# Tuning a nanobody against MobB

The target was a molybdopterin-guanine dinucleotide biosynthesis protein B (MobB) domain-containing protein from Thermoplasmata.

Target sequence: MNPTCIGIYGKSNTGKTSLIVDIIKKLSDEEIKVATIKITNKEIGMDREDKDTWKHKTAGAELVVFSSATDTDFLINRKIRTNDILNHIGKFGKYDIIIIEGANEQNIPKIRLGDIKKRQNTIYTYTGDFDEVIKIIKNIIKER

Starting nanobody, numbered sequentially along the chain: EVQLVESGGGLVQAGGSLRLSCVASGIISDNSLMAWYRQPPGNERDWVATIFADLKATADSVKGRFTVSRDNAKNTLYLQMNSLEPEDTATYYCWDYRNNIWGQGTLVTVSS

Co-folded model of the target and the binder:
Amino acid sequence: MNPTCIGIYGKSNTGKTSLIVDIIKKLSDEEIKVATIKITNKEIGMDREDKDTWKHKTAGAELVVFSSATDTDFLINRKIRTNDILNHIGKFGKYDIIIIEGANEQNIPKIRLGDIKKRQNTIYTYTGDFDEVIKIIKNIIKER
Amino acid sequence: EVQLVESGGGLVQAGGSLRLSCVASGIISDNSLMAWYRQPPGNERDWVATIFADLKATADSVKGRFTVSRDNAKNTLYLQMNSLEPEDTATYYCWDYRNNIWGQGTLVTVSS
Repeated sequence: MNPTCIGIYGKSNTGKTSLIVDIIKKLSDEEIKVATIKITNKEIGMDREDKDTWKHKTAGAELVVFSSATDTDFLINRKIRTNDILNHIGKFGKYDIIIIEGANEQNIPKIRLGDIKKRQNTIYTYTGDFDEVIKIIKNIIKER
Repeated sequence: EVQLVESGGGLVQAGGSLRLSCVASGIISDNSLMAWYRQPPGNERDWVATIFADLKATADSVKGRFTVSRDNAKNTLYLQMNSLEPEDTATYYCWDYRNNIWGQGTLVTVSS
């Protein structure tokens, strides 16, 4: 079965992240479990040069795990394809929906923000109707 | 196990119409997200249209000419293609989101 997911895409500074944050808050308030993926073509990571985990990475570790009293971070030092990320997410828990910021895969249903060139399988273009976005996401969850 | 079988392809002159059918072996409903894709000769598969609940979405290249619809009682997805152009020549595939399953395709050839 396909992982339950939806893409949200748009140009930088179109409120993409703000919309996703509002969606997460709404769904979490209703006890719907959400996971997210953010896709970028930038050659960047979330780790910083002054961290012990960065030293592990620089020394050649292919996977670095940071485990604290509250959080666990998996830092995989290679690009993983979106479909492979989707398949691995289930190992960390049961999530009702995976929201993908920046999806471009043709077989992922997507919501577009703004006037960016329409990507494949864009099922809705957001113009401010937040309730409609929530309805769409809930219908995708029900498709399971 | 869901299987998808497309039919209705053929040779048609530019300006003509065709209706494609995709019969699913399993039950489909309004909550089924299903789509049509096409693969022009020598090219990658391109999205054509998606139907999901009360939403119907089409690629810009076929907007106004192609219409996706569904008859849940017959477990059948349709693609009505009007005002066909030679650029619409492709193998057309039905796709089911839940199972990530493709049909075997039906060939549409649009002659000038």

All structures and binding outcomes here were predicted by computer rather than measured.

## 1. A57G

The first design, A57G in CDR2, came out about level with the starting nanobody in the prediction. The binder's Ala57 had rested against target Ile123, whereas glycine, lacking the methyl group, only grazed target Thr122. Elsewhere, binder Tyr97 gained contact with target Asn2, and binder Asp54 lost its salt bridge to target Lys135. The starting sequence remained the baseline.

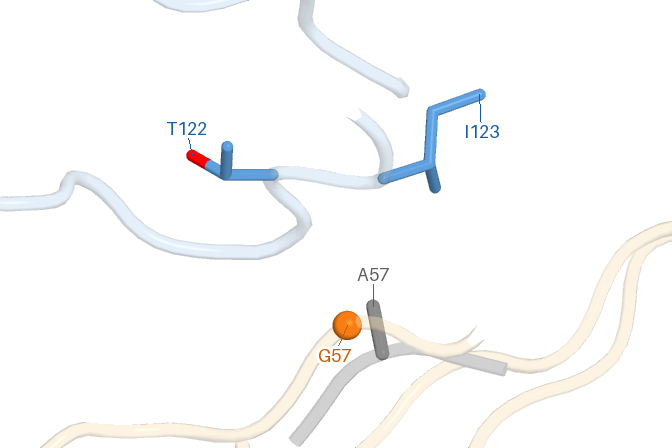
A57G beside target Thr122 and Ile123, with the old side chain in gray, the new residue in orange and the target's residues in blue. Each close-up shows one of several predicted models, with close polar atoms joined by dashes; some don't hold up in repeat predictions, and the text doesn't count them.

## 2. Y97V and N100P

Pairing Y97V with N100P in CDR3 was predicted to destabilize the complex severely. The binder's Tyr97 had lain against target Pro109 and Ile140 and hydrogen-bonded to the target backbone at Pro3 and Cys5, while binder Asn100 touched target Asn2. The variant could not be placed reliably, so its contacts were unknown. Valine may have been too short to replace the ring, or proline may have distorted the loop. Neither was kept.

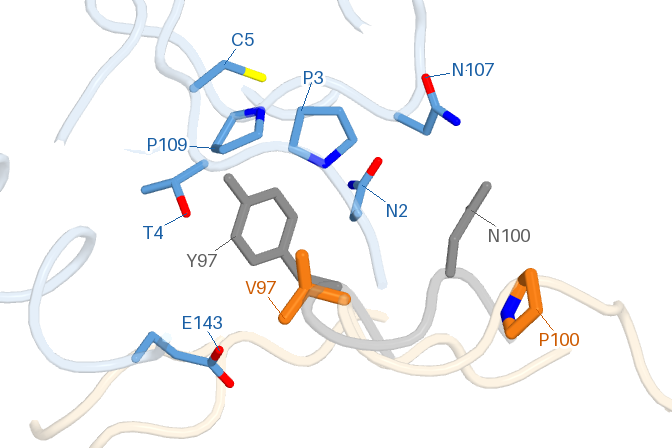
Y97V and N100P laid onto the baseline's pose, near target Asn2, Pro3, Cys5 and Pro109.

## 3. L33K and F52I

With L33K in CDR1 and F52I in CDR2, the design fell far behind in the prediction and was dropped. The binder's Leu33 had covered target Pro109, and its Phe52 had leaned on target Asn139 and Ile140. No dependable arrangement emerged for the variant. Putting a charge against proline and removing an aromatic ring could each have disrupted this largely nonpolar patch.

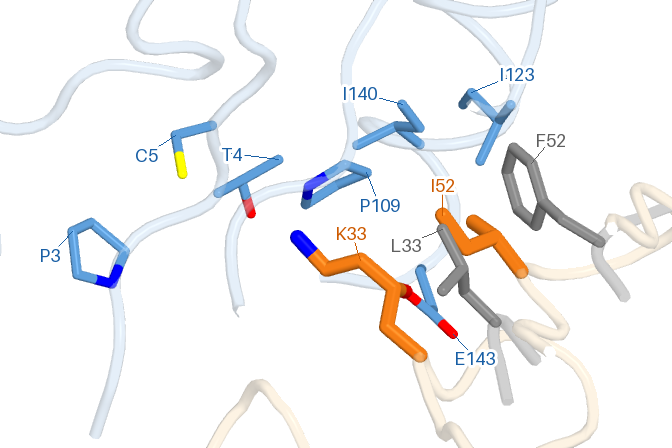
F52I and L33K, with target residues including Pro109, Ile123 and Ile140.

## 4. F52R

On its own, F52R was predicted to destabilize the complex greatly, and the baseline kept Phe52. Again there was no trustworthy bound structure, but this time a single substitution was responsible. The phenyl ring had offered a flat, oily face to target Asn139 and Ile140. Arginine is flexible and costly to pull out of water, which probably made it a poor replacement.

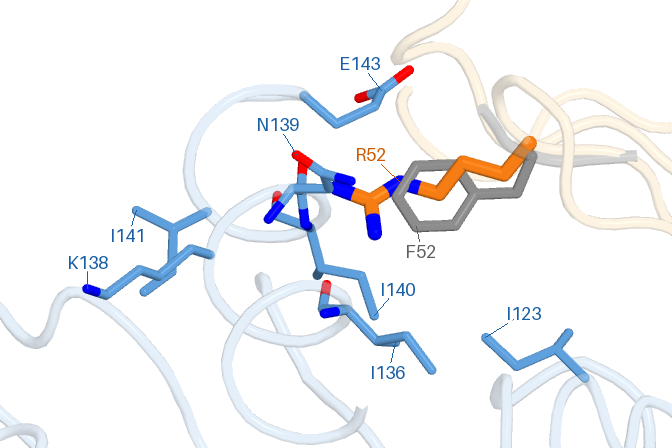
F52R laid onto the baseline's pose, among target Ile123, Ile136, Asn139, Ile140 and Glu143.

## 5. L33F

The CDR1 substitution L33F came out far behind in the prediction. Phenylalanine preserved leucine's contact with target Pro109 and also reached target Ile123, while binder Tyr97 picked up target Asn2. These added contacts did not explain the result. One possibility is that the larger, more rigid side chain fitted the space less comfortably. Leu33 stayed in the baseline.

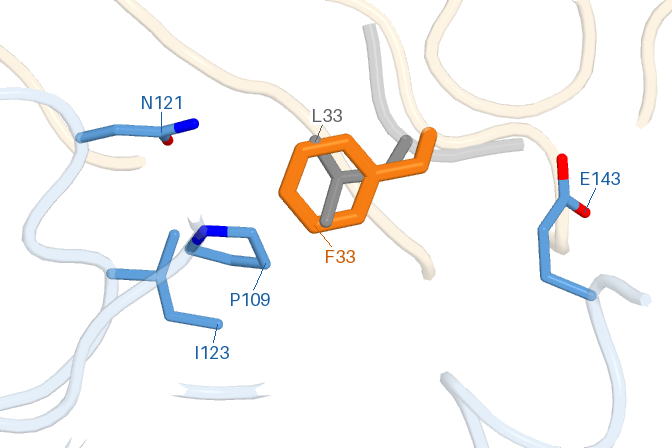
L33F beside target Pro109, Asn121, Ile123 and Glu143.

## 6. T50S, D54I and R98Q

Combining T50S and D54I in CDR2 with R98Q in CDR3 was predicted to destabilize the complex sharply. In the baseline, Thr50 hydrogen-bonded to target Asn121 and touched target Ile123. Binder Asp54 paired with target Lys135, although it also lay near the target's negative Glu132. Binder Arg98 lay against target Met1, Glu143 and Arg144.

The variant's position on the target was too uncertain to read. It had given up a methyl group and two charged side chains at once, so no single substitution could be blamed, and all were discarded.

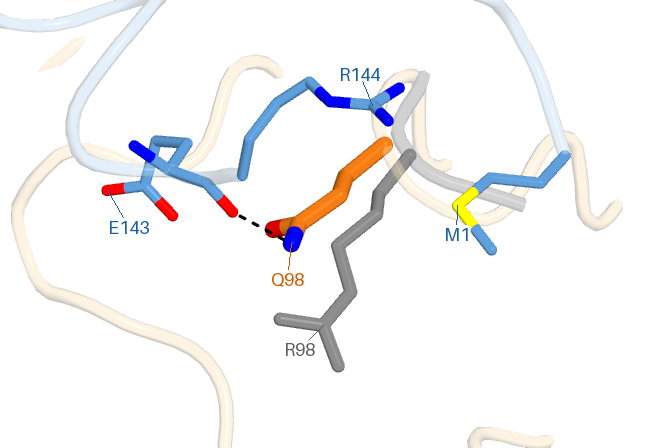
R98Q with target Met1, Glu143 and Arg144.

## 7. S32A and Y97W

Together, S32A in CDR1 and Y97W in CDR3 were predicted to stabilize the complex. Tryptophan retained tyrosine's contacts with target Pro109 and Ile140, and its backbone still bonded to target Asn2, which it now also pressed against. Hydrogen bonding to the target backbone moved from Pro3 and Cys5 to Asn107. Binder Ala32, like the serine before it, only brushed target Glu143.

Nearby, binder Ser29 gained a hydrogen bond to that glutamate, binder Asp96 no longer sat close to its like charge, and binder Phe52 reached target Ile123. The broader indole ring plausibly suited this site, though neither substitution was tested alone. This design became the baseline.

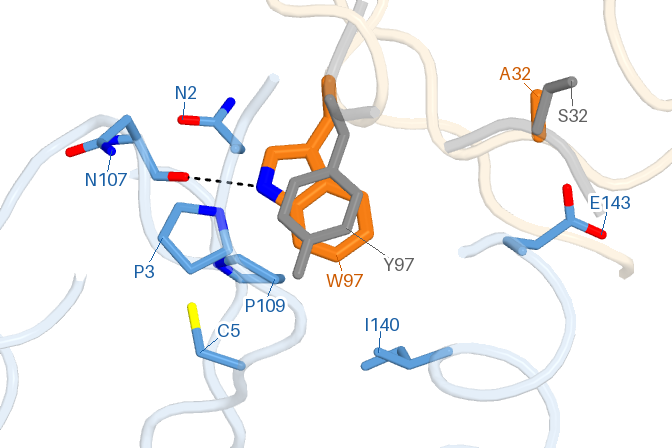
Y97W and S32A, with target residues including Asn2, Asn107, Pro109, Ile140 and Glu143.

## 8. N31I, L33Y and T50A

A design carrying N31I and L33Y in CDR1 and T50A in CDR2 came out behind the new baseline in the prediction. Binder Asn31 had hardly met target Glu143, whereas isoleucine lay against target Asn139, Lys142 and Glu143. Binder Tyr33 kept target Pro109, reached target Ile123 and hydrogen-bonded to target Asn121. Those last two had been the partners of binder Thr50, which as alanine had no lasting contact.

The bond from binder Ser29 to target Glu143 also disappeared. The new contacts apparently failed to make up for what was lost, and none of these substitutions was retained.

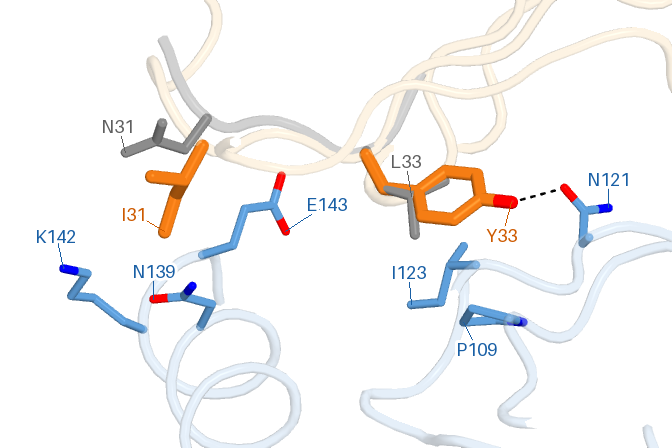
L33Y and N31I near target Pro109, Asn121, Ile123, Asn139, Lys142 and Glu143.

## 9. S29P and A32L

The CDR1 pair S29P and A32L was predicted to destabilize the complex. Leucine settled against target Glu143, which alanine had only skimmed, and the backbone of binder Leu33 gained a hydrogen bond to the same residue. Proline, however, could not supply serine's bond to that glutamate, and binder Arg98 lost a bond to its backbone. Those losses, or a stiffer loop, may have outweighed the extra packing. The baseline was unchanged.

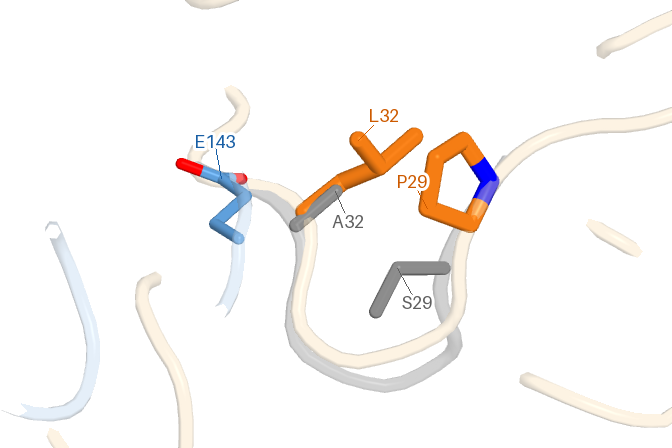
A32L and S29P beside target Glu143.

## 10. L55M

L55M in CDR2 came out behind in the prediction and was set aside. Leucine and methionine both rested on target Ile136, and binder Arg98 added a hydrogen bond to the backbone of target Ile140. The contacts offered no clear explanation, although holding the more flexible methionine in place may have carried a cost.

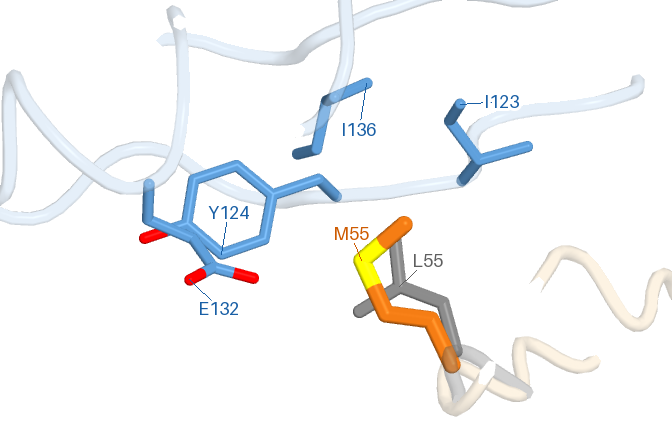
L55M among target Ile123, Tyr124, Glu132 and Ile136.

## 11. A57G

A57G, now made on the baseline containing Ala32 and Trp97, came out ahead in the prediction. As in the first design, the residue exchanged contact with target Ile123 for a glancing touch on target Thr122, which did not account for a gain. This time, though, no salt bridge was lost elsewhere. Glycine's backbone freedom may have helped CDR2 settle in one sequence background without helping in the other. Gly57 joined the baseline.

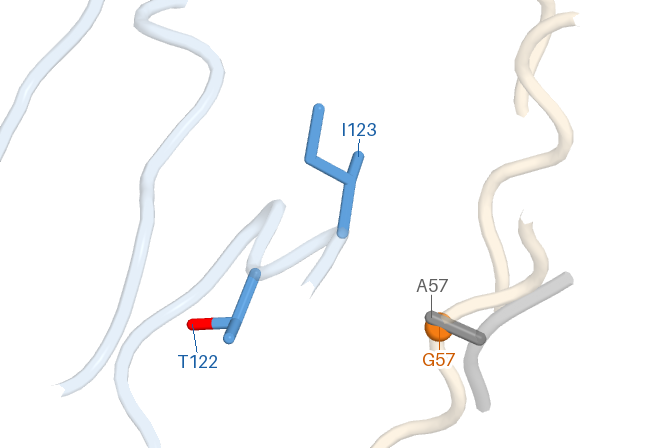
A57G next to target Thr122 and Ile123.

## 12. N31R, A53T and L55N

Adding N31R in CDR1 with A53T and L55N in CDR2 was predicted to stabilize the complex. Binder Asn55 kept leucine's contact with target Ile136, added target Ile123 and hydrogen-bonded to target Glu132. An amide may suit this boundary between nonpolar and acidic surface, since it can donate a bond that leucine and methionine side chains cannot.

Binder Thr53 sat against target Asn139, which alanine had scarcely reached. Binder Arg31 lay along target Lys142 and Glu143, despite sharing the lysine's charge. In the framework, Tyr37 traded a bond to the backbone of target Gln106 for bonds to target Gln106, Gln120 and Asn121, while Ser29 in CDR1 let go of target Glu143. The credit could not be divided, and all three substitutions entered the baseline.

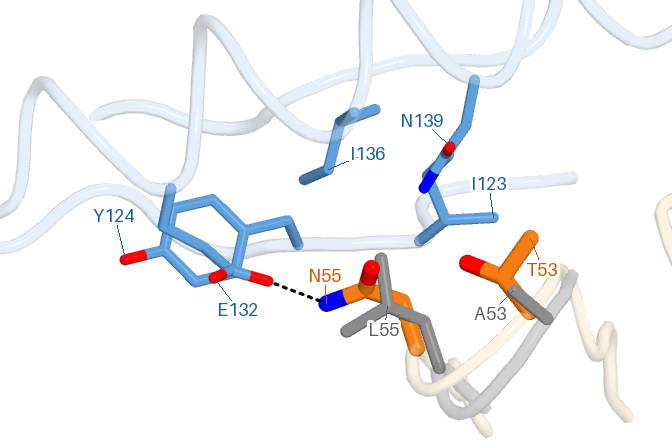
L55N and A53T with target Ile123, Tyr124, Glu132, Ile136 and Asn139.

## 13. A35S and F52M

A35S in CDR1 and F52M in CDR2 put the design far behind in the prediction. Binder Phe52 had spanned target Ile123, Asn139, Ile140 and Glu143, but methionine met only target Ile136, and the neighboring binder Thr53 lost target Asn139. Binder Ala35 had just grazed target Asn121, and serine made no consistent contact. Losing the ring seemed the likelier cause, in line with F52R, though the pairing left that unproven. Both substitutions were dropped.

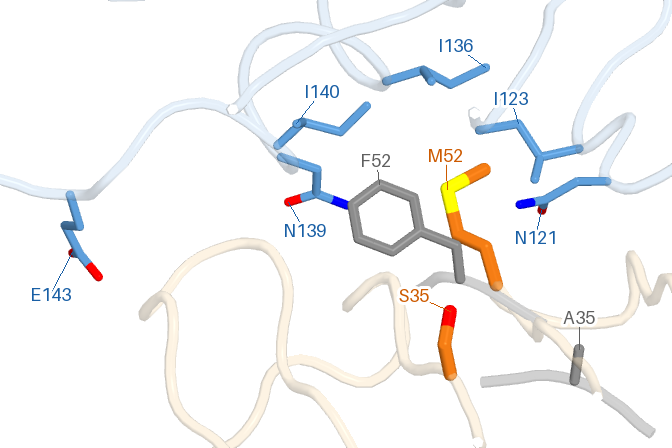
F52M and A35S near target Asn121, Ile123, Ile136, Asn139, Ile140 and Glu143.

## 14. A32D

In CDR1, A32D was predicted to destabilize the complex. Alanine had made only faint contact with target Glu143, while aspartate formed a salt bridge with target Arg144. However, the binder's Phe52 and Arg98 both lost their packing against that glutamate, and Arg98 also lost a bond to the backbone of target Asn2. A negative charge so near target Glu143 may have disturbed more than the salt bridge repaid. The baseline kept Ala32.

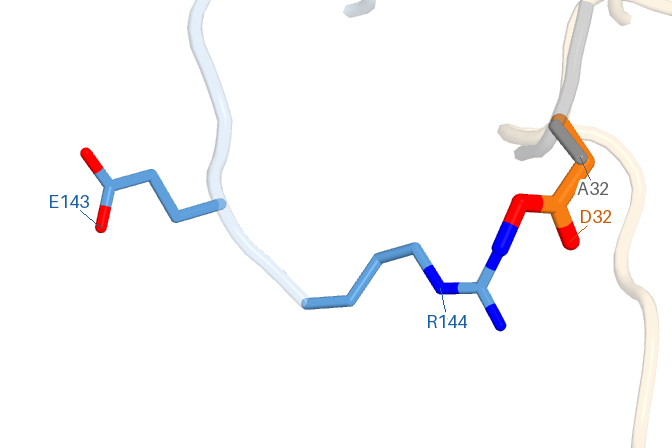
A32D beside target Glu143 and Arg144.

## 15. R98Y

The prediction placed R98Y, in CDR3, far behind the baseline. Tyrosine preserved the backbone pairing with target Asn2 and the contacts with target Met1 and Arg144. It lost arginine's salt bridge to target Glu143, its hydrogen bond to target Thr4 and its packing against both. Binder Tyr37 also lost its bonds to target Gln120 and Asn121. A neutral ring probably could not replace a long, positive side chain linking the two ends of the target, and Arg98 stayed.

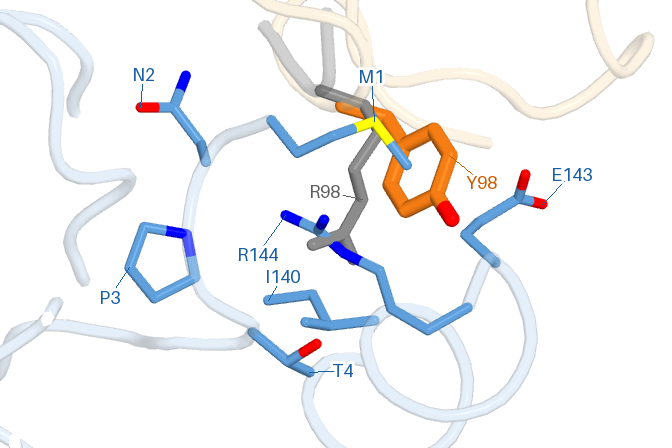
R98Y, with target residues including Met1, Asn2, Thr4, Glu143 and Arg144.

## What this target wants from a binder

Design 12 was the best overall, carrying N31R, S32A, A53T, L55N, A57G and Y97W. It came out far ahead of the starting nanobody in the prediction, with a confidently modelled interface.

Final sequence: EVQLVESGGGLVQAGGSLRLSCVASGIISDRALMAWYRQPPGNERDWVATIFTDNKGTADSVKGRFTVSRDNAKNTLYLQMNSLEPEDTATYYCWDWRNNIWGQGTLVTVSS

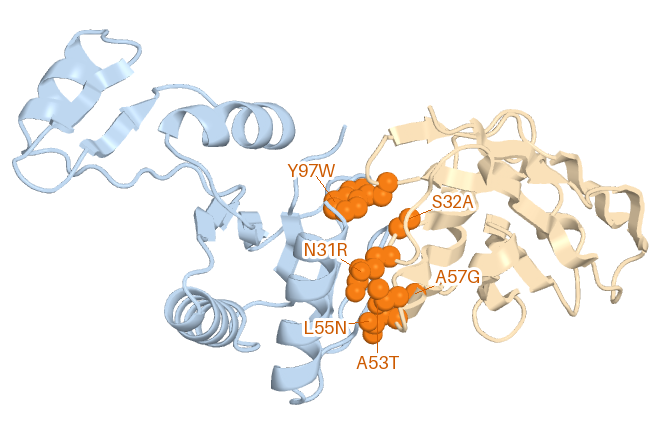
The final complex, with the target in pale blue, the binder in pale orange and side chains that differ from the start as orange spheres.

The predictions favored a nonpolar center, with the binder's Leu33, Phe52 and Trp97 covering target Pro109, Ile123 and Ile140. That meant aromatic rings at positions 52 and 97 and a moderately sized aliphatic side chain at 33. They also favored a long, positive residue at 98, where arginine joined target Thr4 and Glu143.

Around that center, the preferred design was polar. Its Tyr37, Trp47 and Thr50 hydrogen-bonded to target Asn121, its Asn55 to target Glu132, and its Asp54 and Asp60 paired with target Lys135 and Lys118, respectively. The binder's Arg31, Ala32, Thr53, Asn55 and Trp97 were introduced only in combinations, and Gly57 helped only in the later background.

The predictions argued against replacing binder Phe52 or Arg98, putting a ring at position 33, or using aspartate at 32 or methionine at 55. Designs with new loop prolines, lysine at 33 or a smaller residue at 50 also fell behind, though always alongside other substitutions. Extra contacts alone were no guarantee of better predicted binding.